A protein surface where a strand edge runs beside a helix poses a mixed chemical problem. The strand offers backbone groups for hydrogen bonding, the seam between strand and helix is largely nonpolar, and charged side chains lie along the borders. Our target, a redox protein from Lactobacillaceae described as a regulator of disulfide bond formation, presents such a site.

The target sequence: MDEPKSGGGTNTGMNPVEMELCSLGTSLQETAARLAADQTFSYQKMTVNLEGDLDPAGFTGKDPNVRNGFQEIRLALDFETQATQAECEAFADRVEAACPMAQMLRHGVKVSVDKVEVV

The starting design, a minibinder of 94 residues: SLARVADFALRRQVDDPDAEDIEIEVSEDGRVATASFEFRASPDIWETFMVRVTEDDDGNHTIQRFRNISDTGGRITVTITLERLSEELKALIN

Co-folded model of the target and the binder:
């Protein structure tokens, strides 16, 4: 099975950093659906728009003072709904707070290598 | 098959009739199908469209649509929608 030609080499046609944003957006969509299940807030459609900034100098190692990875991630949520702007904002806050991936990125999580093995 | 749905949905989303550039992947159990297409929109911009169709344990179907834009300056944008599969698209499953 041929690999995609984009820079990440994935079968989805997306590089790993695009996949990271897609994963966050998907997690937000699924969290919103779960919270809306009790029908206290209702919407016809939610669109998640994500922007992430990478600095190539950090990515390529050319400047060790520039962090490798996203410098910033920005979210915009658009609702097709009868609800008010204020109700959408309150719901969006609930979604972000309940979304494990969003919270993990906002607060950071320790990543460690516990084992390296040649097999 | 879900692959037919994903392929059809993606082709309706992209404004590019070149069918041989679409990549399709199906999970081992056949419950997830992904179709994607990427192209260079300008000298500085790459775009990827992707559709993922999923069948859950109850036989319900959802479709996720992704539009990803990568800028050579390092800005990446992603737009995602998620909804139940429309009756029109469900007809393609058989």
């Amino acid at each position: 099975m041929d690999e995609p030609k984009s820079g990440g080499g994935t079968n989805t046609g997306m590089n790993p950093v695009e996949m990271e944003l897609c994963s966050l957006g998907t997690s937000l969509q699924e969290t919103a659906a779960r919270l809306a299940a009790d029908q206290t807030f209702s919407y016809q459609k939610m669109t998640v728009n994500l922007e992430g900034d990478l600095d190539p100098a950090g990515f390529t190692g050319k400047d060790p003072n520039v962090r490798n990875g996203f410098q910033e991630i920005r979210l915009a949520l658009d609702f097709e709904t009868q609800a008010t702007q204020a109700e959408c904002e309150a719901f969006a806050d609930r979604v972000e707070a309940a979304c494990p991936m969003a919270q993990m990125l906002r607060h950071g999580v320790k990543v460690s290598v516990d084992k390296v093995e040649v097999v | 098959s879900l692959a037919r749905v994903a392929d059809f949905a993606l082709r309706r989303q992209v404004d590019d009739p070149d069918a041989e550039d679409i990549e399709i992947e199906v999970s081992e159990d056949g419950r997830v199908a992904t179709a994607s297409f990427e192209f260079r929109a300008s000298p500085d911009i790459w775009e990827t469209f992707m559709v993922r169709v999923t069948e859950d344990d109850d036989g319900n179907h959802t479709i996720q649509r992704f539009r990803n834009i990568s800028d050579t300056g390092g800005r990446i944008t992603v737009t995602i929608t998620l909804e139940r599969l429309s009756e029109e698209l469900k007809a393609l499953i058989n």

Nothing here is measured, and all structures and effects on binding are computed predictions.

In the starting model, the binder's fifth strand pairs with the target's strand, while its fourth lies against the helix bearing target Glu18 and Cys22. Every swap is in the binder, and each variant is made from, and compared with, the best design so far.

If we put glutamine in place of Thr79 and tyrosine in place of Thr81, predicted binding falls steeply. Both threonines sit on the fifth strand, where Thr79 hydrogen bonds to target Asn49 and Thr81 rests against target Lys45 and Thr47. The variant cannot be placed reliably on the target. Threonine favors extended backbone, so losing it may unsettle the pairing, but neither swap can be blamed alone.

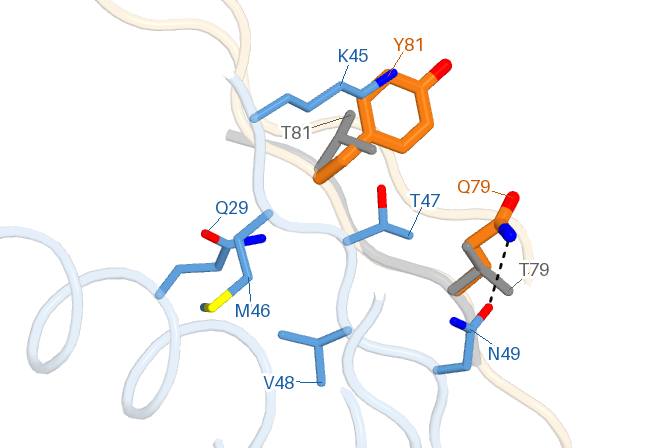
Glutamine in place of Thr79 and tyrosine in place of Thr81 near target Lys45, Thr47 and Asn49, with old side chains gray, new ones orange and target residues blue. Each close-up shows one of several predicted models, with close polar atoms joined by dashes; the description keeps to bonds found in a majority of the models.

With threonine in place of Met50 and tyrosine in place of Asn68, modelled binding comes out weaker. Met50, on the third strand, normally touches target Met14, and Asn68, on the fourth, meets target Glu18. Threonine may reach too little and tyrosine may crowd the helix, though the new arrangement is too uncertain to tell.

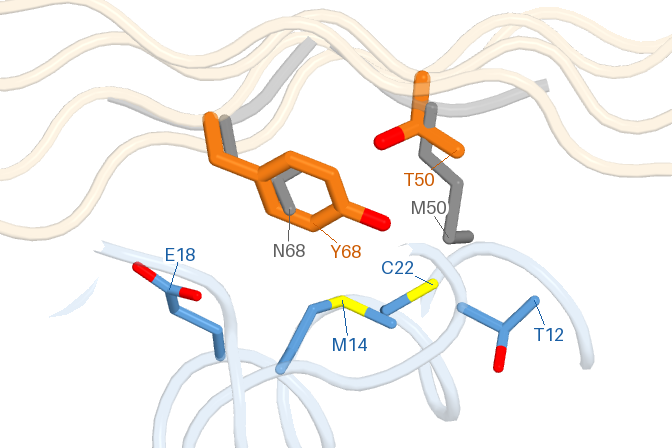
Tyrosine in place of Asn68 and threonine in place of Met50, with target Met14, Glu18 and Cys22.

Valine in place of Phe66 is expected to raise affinity. The smaller side chain, on the fourth strand, still touches target Cys22. Binder Gln64 gains a hydrogen bond to target Thr26, as does binder Asn68 to target Glu18, while binder Met50 leaves target Met14. Removing the ring may let these polar neighbors settle closer to the helix. This variant becomes the best design so far.

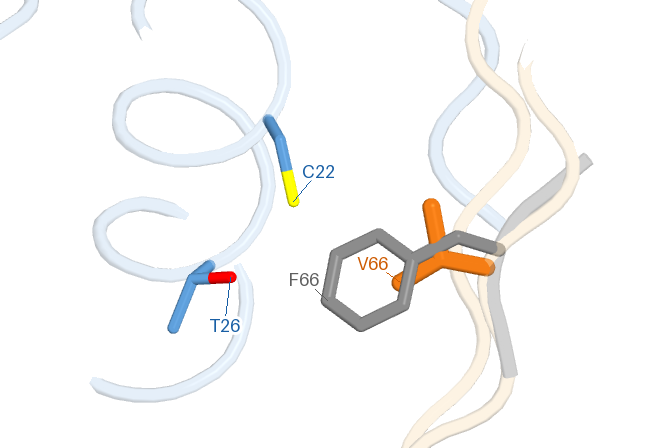
Valine in place of Phe66, with target Cys22 and Thr26.

One would expect the variant with glutamate in place of Val78 to bind far more weakly. Val78, midway along the fifth strand, pairs its backbone with target Leu50 and tucks its side chain against target Leu21 and Leu50. No dependable complex emerges with glutamate. A likely reason is the cost of stripping water from a carboxylate among leucines, which offer it no polar partner.

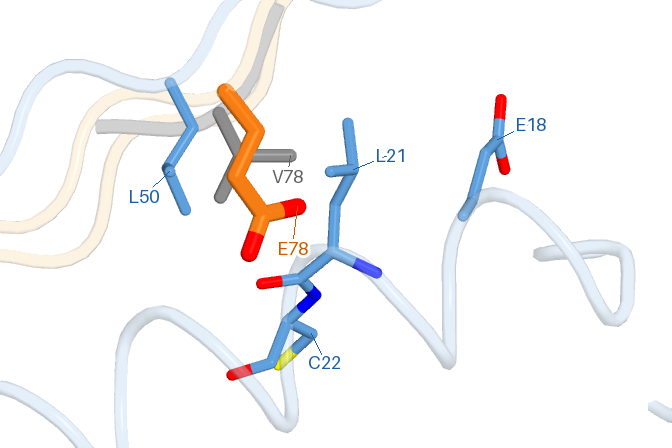
Glutamate in place of Val78, with target Leu21, Cys22 and Leu50.

Predicted binding with alanine in place of Trp46 and tyrosine in place of Arg75 is greatly reduced. Trp46, on the third strand, leans on target Lys5, and Arg75, on the fifth, forms a salt bridge with target Asp53. The swaps remove a broad ring and a positive charge. Either loss could matter, and the variant's own contacts are uncertain.

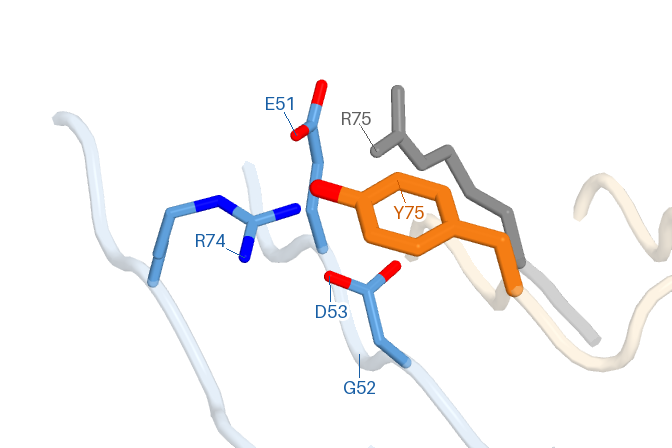
Tyrosine in place of Arg75, overlaid on the earlier design's pose, with target Glu51, Asp53 and Arg74.

If we put isoleucine in place of Phe37 and valine in place of Asn68, predicted binding rises sharply. Position 37, on the second strand, has no lasting contact with the target before or after. Val68 gives up asparagine's hydrogen bond to target Glu18 but still lies against that residue. Binder Arg75 now rests on target Glu51 while binder Thr77 leaves it, and binder Thr48 leaves target Met14.

Both new residues branch at the beta carbon, a shape that suits strands, and valine may fit the nonpolar stem of the glutamate well. The gain could therefore come from the fold, the interface or both. The two swaps are carried forward together.

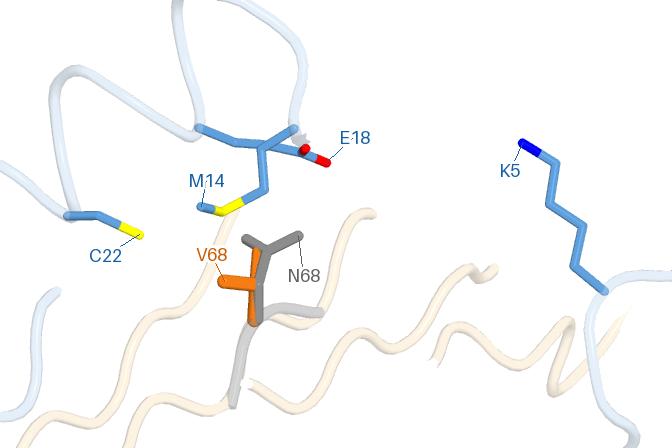
Valine in place of Asn68, with target Met14, Glu18 and Cys22.

With lysine in place of Ile76 and methionine in place of Leu82, modelled binding comes out much weaker. Ile76, on the fifth strand, nestles among target Val17, Glu18, Leu21 and Phe70. Lysine keeps the backbone bond to target Gly52, reaches target Leu54 and forms a salt bridge with Glu18, but it loses Val17 and Leu21, and the binder shifts. Farther along the strand, Met82 touches target Gln29 and Glu30 just as leucine does. Suspicion thus falls on the lysine: a new salt bridge need not repay lost hydrophobic packing.

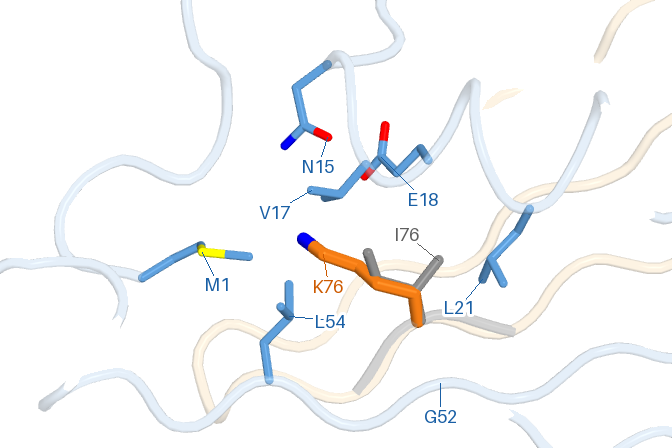
Lysine in place of Ile76, with target Val17, Glu18, Leu21 and Leu54.

Asparagine in place of Glu23, together with lysine in place of Leu82, is expected to leave affinity about the same. On the first strand, position 23 trades contact with target Thr10 for a faint brush with target Asn11. Lys82 stays against target Gln29 and forms a salt bridge with target Glu30, and binder Trp46 picks up target Pro4. However, binder Gln64 loses its bond to target Thr26, and binder Glu83 approaches the like charge of target Glu80. These changes may cancel, and neither swap is kept.

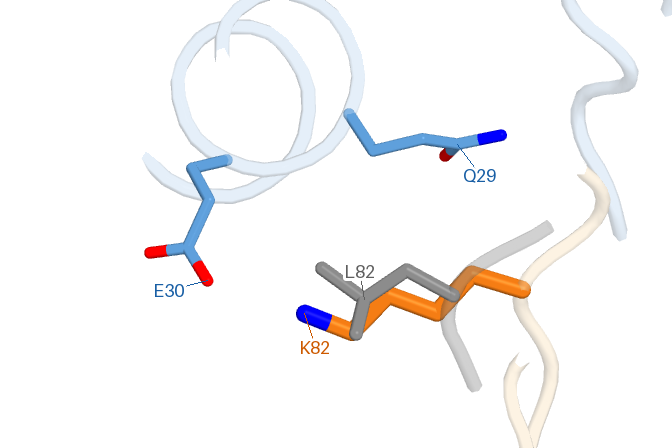
Lysine in place of Leu82, with target Gln29 and Glu30.

One would expect the variant with tyrosine in place of Phe39 to bind about as tightly as the best design so far. Either ring, projecting from the second strand, lies against target Asp2, Glu3 and Pro4. The added hydroxyl finds no evident partner, and phenylalanine stays.

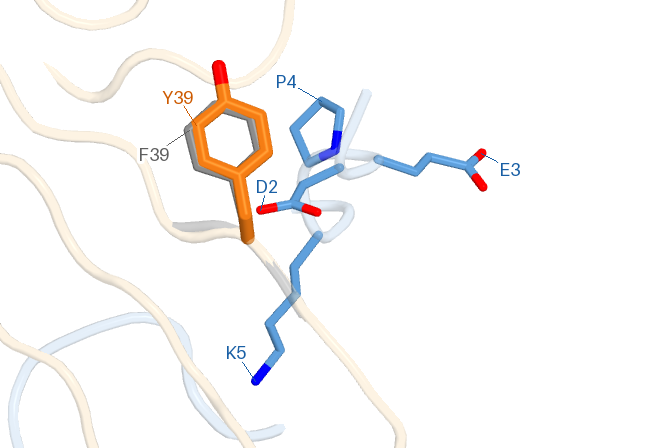
Tyrosine in place of Phe39, with target Asp2, Glu3 and Pro4.

Predicted binding with glycine in place of Glu38 and phenylalanine in place of Val66 is improved. Glu38, on the second strand, holds target Lys5 through packing, a salt bridge and backbone pairing, whereas glycine makes no persistent contact. The restored Phe66 sits against target Cys22, which valine by now only grazes. Binder Thr48 and Met50 regain target Met14, and binder Gln64 hydrogen bonds to target Gln29.

Notice that the reverse swap at position 66 was favored earlier. The preferred size may depend on the surroundings, which now include Val68, or releasing target Lys5 may let the sheet settle differently. Both swaps are carried forward, without separate credit.

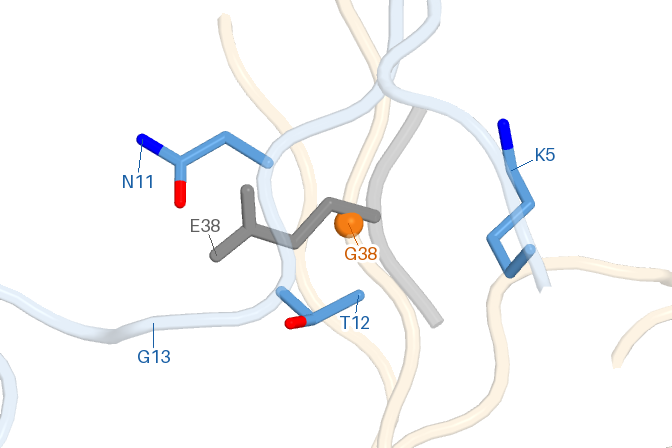
Glycine in place of Glu38, with target Lys5, Asn11 and Thr12.

If we put tyrosine in place of both Arg75 and Val78, predicted binding drops heavily. Arg75 at this stage forms salt bridges with target Glu51 and Asp53, while tyrosine scarcely reaches Asp53. Tyr78 abandons target Leu21, Cys22 and Leu50, backbone bond included, and meets target Glu18 instead. The binder moves, and its Gly74 unpairs from target Leu54. The ring at 78 is plausibly too large for valine's space, though the lost charge may contribute.

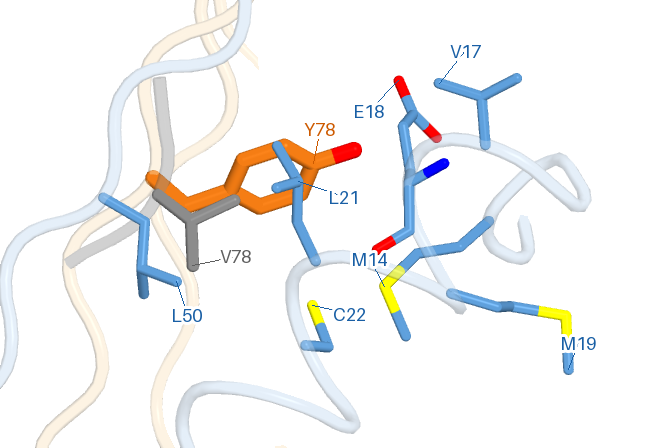
Tyrosine in place of Val78, with target Glu18, Leu21, Cys22 and Leu50.

With leucine in place of Phe66 and histidine in place of Ile76, computed binding comes out far weaker. Leu66 still touches target Cys22. His76 hydrogen bonds to target Glu18 and contacts target Val17 and Leu54, but lets go of target Leu21 and Phe70. Binder Gln64 and Ile80 lose contacts with target Gln29, and binder Leu82 loses its backbone bond to target Met46. As with lysine, a polar residue at 76 seems a poor match for this nonpolar patch, although neither is tested alone.

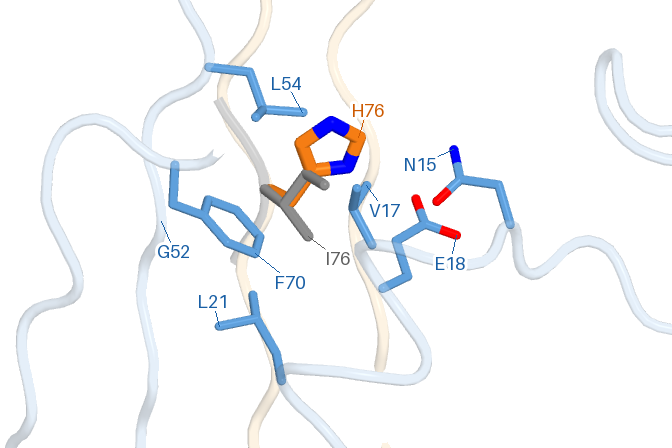
Histidine in place of Ile76, with target Val17, Glu18, Leu21 and Phe70.

Isoleucine in place of Phe39, along with lysine in place of Val78, is expected to lower affinity greatly. Phe39 no longer has a stable target contact, whereas Val78 sits against target Leu21, Cys22 and Leu50. The variant yields no trustworthy structure of the complex, but burying a charge at 78 is the likelier trouble, echoing the glutamate result.

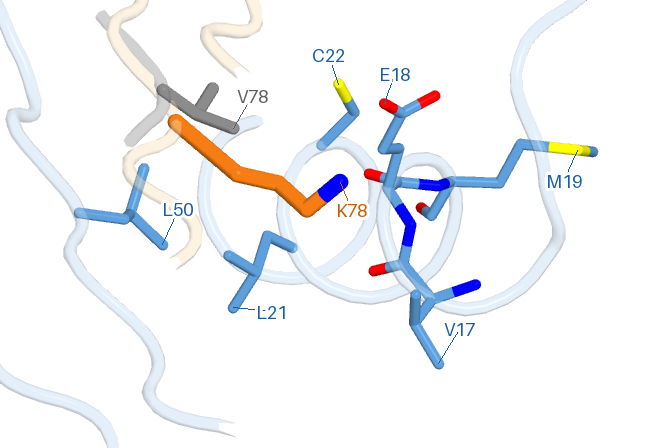
Lysine in place of Val78, overlaid on the earlier design's pose, with target Leu21, Cys22 and Leu50.

One would expect the variant with glutamine in place of Gly74 and tyrosine in place of Arg75 to bind much more weakly. Gln74, early in the fifth strand, keeps the backbone bond to target Leu54 and adds contact with target Pro56. Tyr75 rests on target Glu51 and hydrogen bonds to it, but arginine's salt bridges vanish, and binder Leu82 unpairs from target Met46. A neutral hydroxyl probably serves this acidic stretch less well than a positive charge.

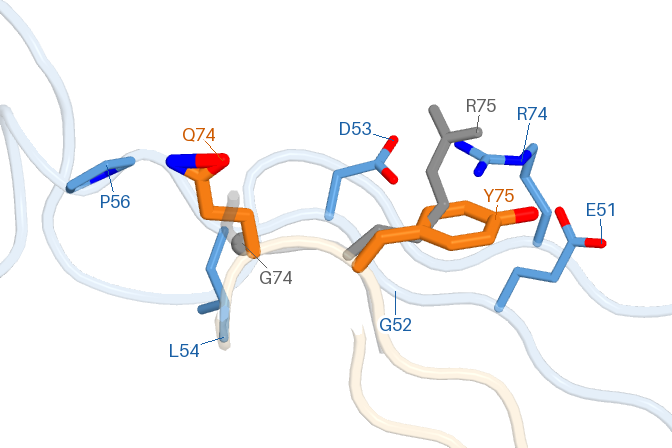
Tyrosine in place of Arg75 and glutamine in place of Gly74, with target Glu51, Asp53, Leu54 and Pro56.

Predicted binding with glutamine in place of Glu20 is essentially unchanged. This loop position has no regular contact with the target in either form, so its charge seems to matter little. Binder Thr81 loses touch with target Lys45 at no apparent cost. The swap is not kept.

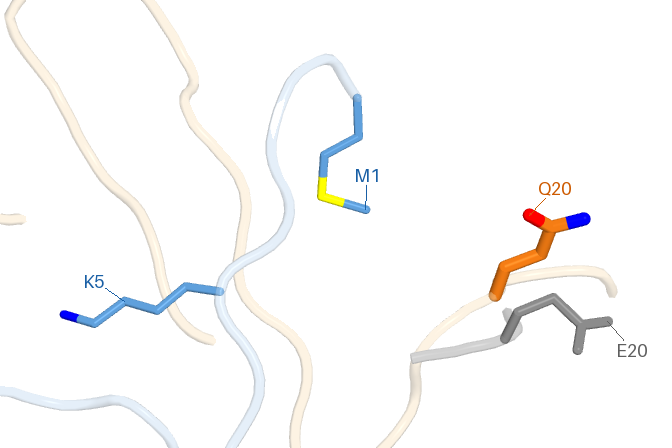
Glutamine in place of Glu20, with target Met1 and Lys5.

If we put valine in place of Gly74 and tyrosine in place of Arg75, predicted binding goes down. Val74 pairs with target Leu54 and touches target Pro56, while Tyr75 again replaces the salt bridges with a hydrogen bond to target Glu51. Binder Leu82 unpairs from target Met46, and binder Glu83 leaves target Lys45. The setback is smaller than with glutamine at 74, a difference the contacts do not explain.

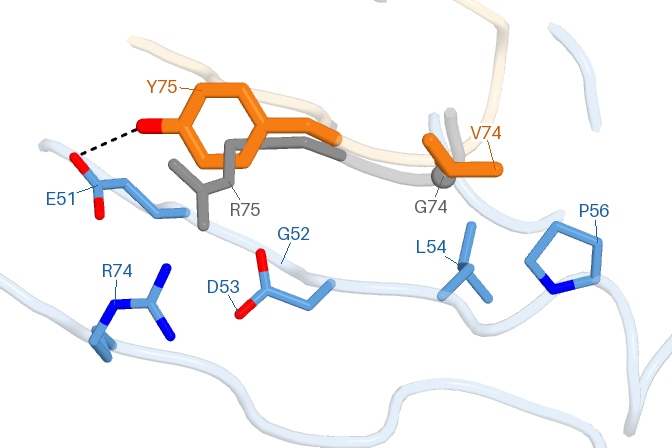
Tyrosine in place of Arg75 and valine in place of Gly74, with target Glu51, Asp53, Leu54 and Pro56.

With serine in place of Phe66 and isoleucine in place of Val68, modelled binding comes out far weaker. Serine loses target Cys22, although Ile68 reaches it while keeping target Met14 and Glu18. Binder Thr48 slips off Met14, and binder Gln64 and Ile80 lose contacts with target Gln29. A small polar residue may leave the helix poorly covered, or the extra bulk at 68 may displace the sheet.

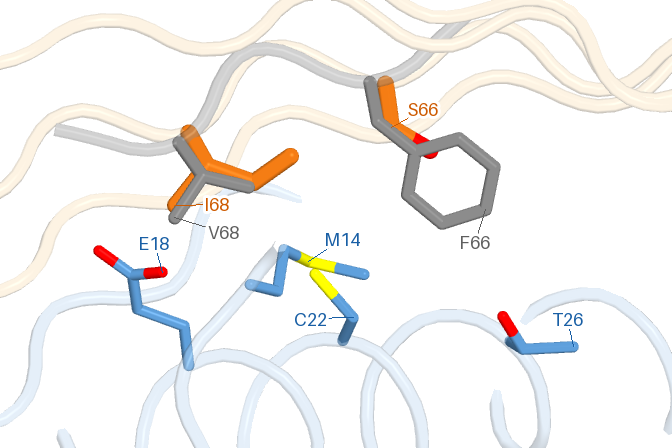
Isoleucine in place of Val68 and serine in place of Phe66, with target Met14, Glu18 and Cys22.

Aspartate in place of Glu23, combined with glutamate in place of Met50, is expected to lower affinity. Position 23 goes from no settled contact to skimming target Thr12. Glu50 still meets target Met14, but sets a charge against a nonpolar side chain, which may account for the decline. Binder Gln64 and Ile80 also lose contacts with target Gln29, and the backbone bond from binder Leu82 to target Met46 disappears.

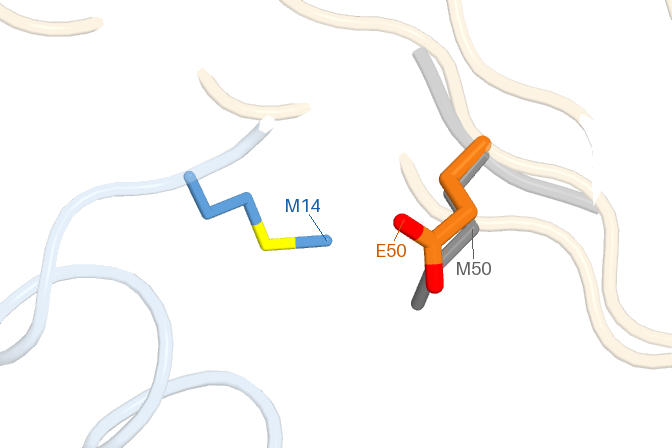
Glutamate in place of Met50, with target Met14.

One would expect the variant with serine in place of Glu23 to bind about as tightly as the best design so far. The glutamate has no consistent target partner, and serine only brushes target Asn11. Binder Trp46 gains contact with target Lys5 to no clear benefit. Position 23 appears tolerant, and the swap is not kept.

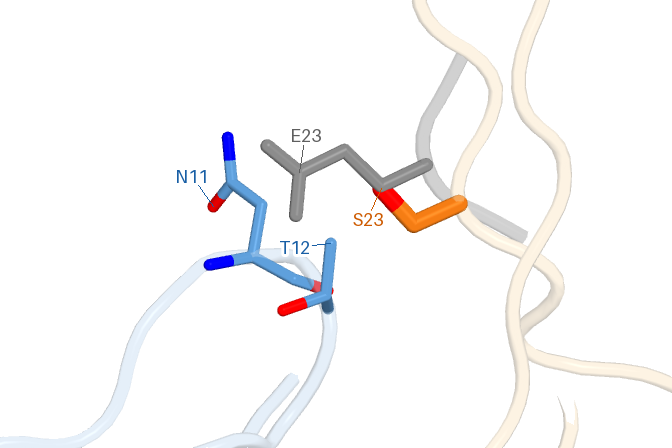
Serine in place of Glu23, with target Asn11 and Thr12.

The best design overall has isoleucine in place of Phe37, glycine in place of Glu38 and valine in place of Asn68, with position 66 back at its original phenylalanine. It is predicted to bind far better than the start, and its interface is modelled with confidence.

Its sequence: SLARVADFALRRQVDDPDAEDIEIEVSEDGRVATASIGFRASPDIWETFMVRVTEDDDGNHTIQRFRVISDTGGRITVTITLERLSEELKALIN

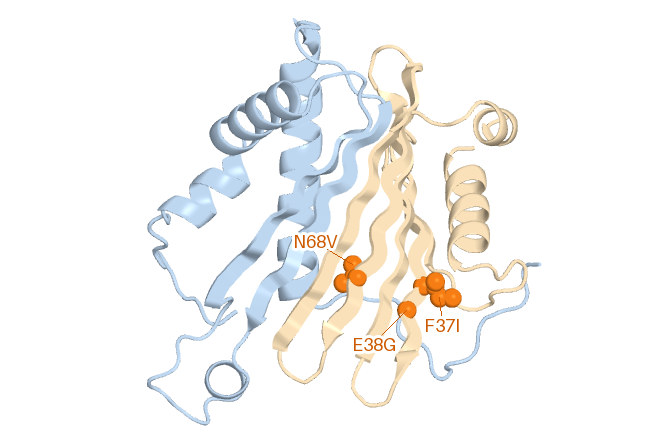
The whole final complex, with the target pale blue, the binder pale orange and the side chains that differ from the start as orange spheres.

For this target, the predictions favor a binder strand whose Gly74, Ile76, Val78, Ile80 and Leu82 pair with the backbone of target Leu54, Gly52, Leu50, Val48 and Met46, respectively. Branched, nonpolar side chains at 76 and 78 fill the seam beside target Leu21. On the strand's other face, the favored design keeps arginine at 75 for target Glu51 and Asp53, and threonines at 79 and 81 for target Asn49 and Thr47. Neighboring strands supply nonpolar cover, with binder Val68 against target Met14 and Glu18, binder Met50 against Met14, and a hydrophobic residue at 66, sized to suit its surroundings, against target Cys22. Ile37 and Gly38 accompany predicted gains without steadily touching the target, while binder positions 20 and 23 allow some freedom, as do tyrosine at 39 and lysine at 82 in the settings tried.

The predictions argue most directly against charge at binder position 78. From paired swaps, where blame is less certain, they also disfavor a large ring at 78, polar or charged residues at 76, tyrosine at 75, larger residues at 74, 79 and 81, serine at 66 and glutamate at 50. Above all, they favor preserving the paired backbone and its nonpolar packing over trading either for a new polar contact.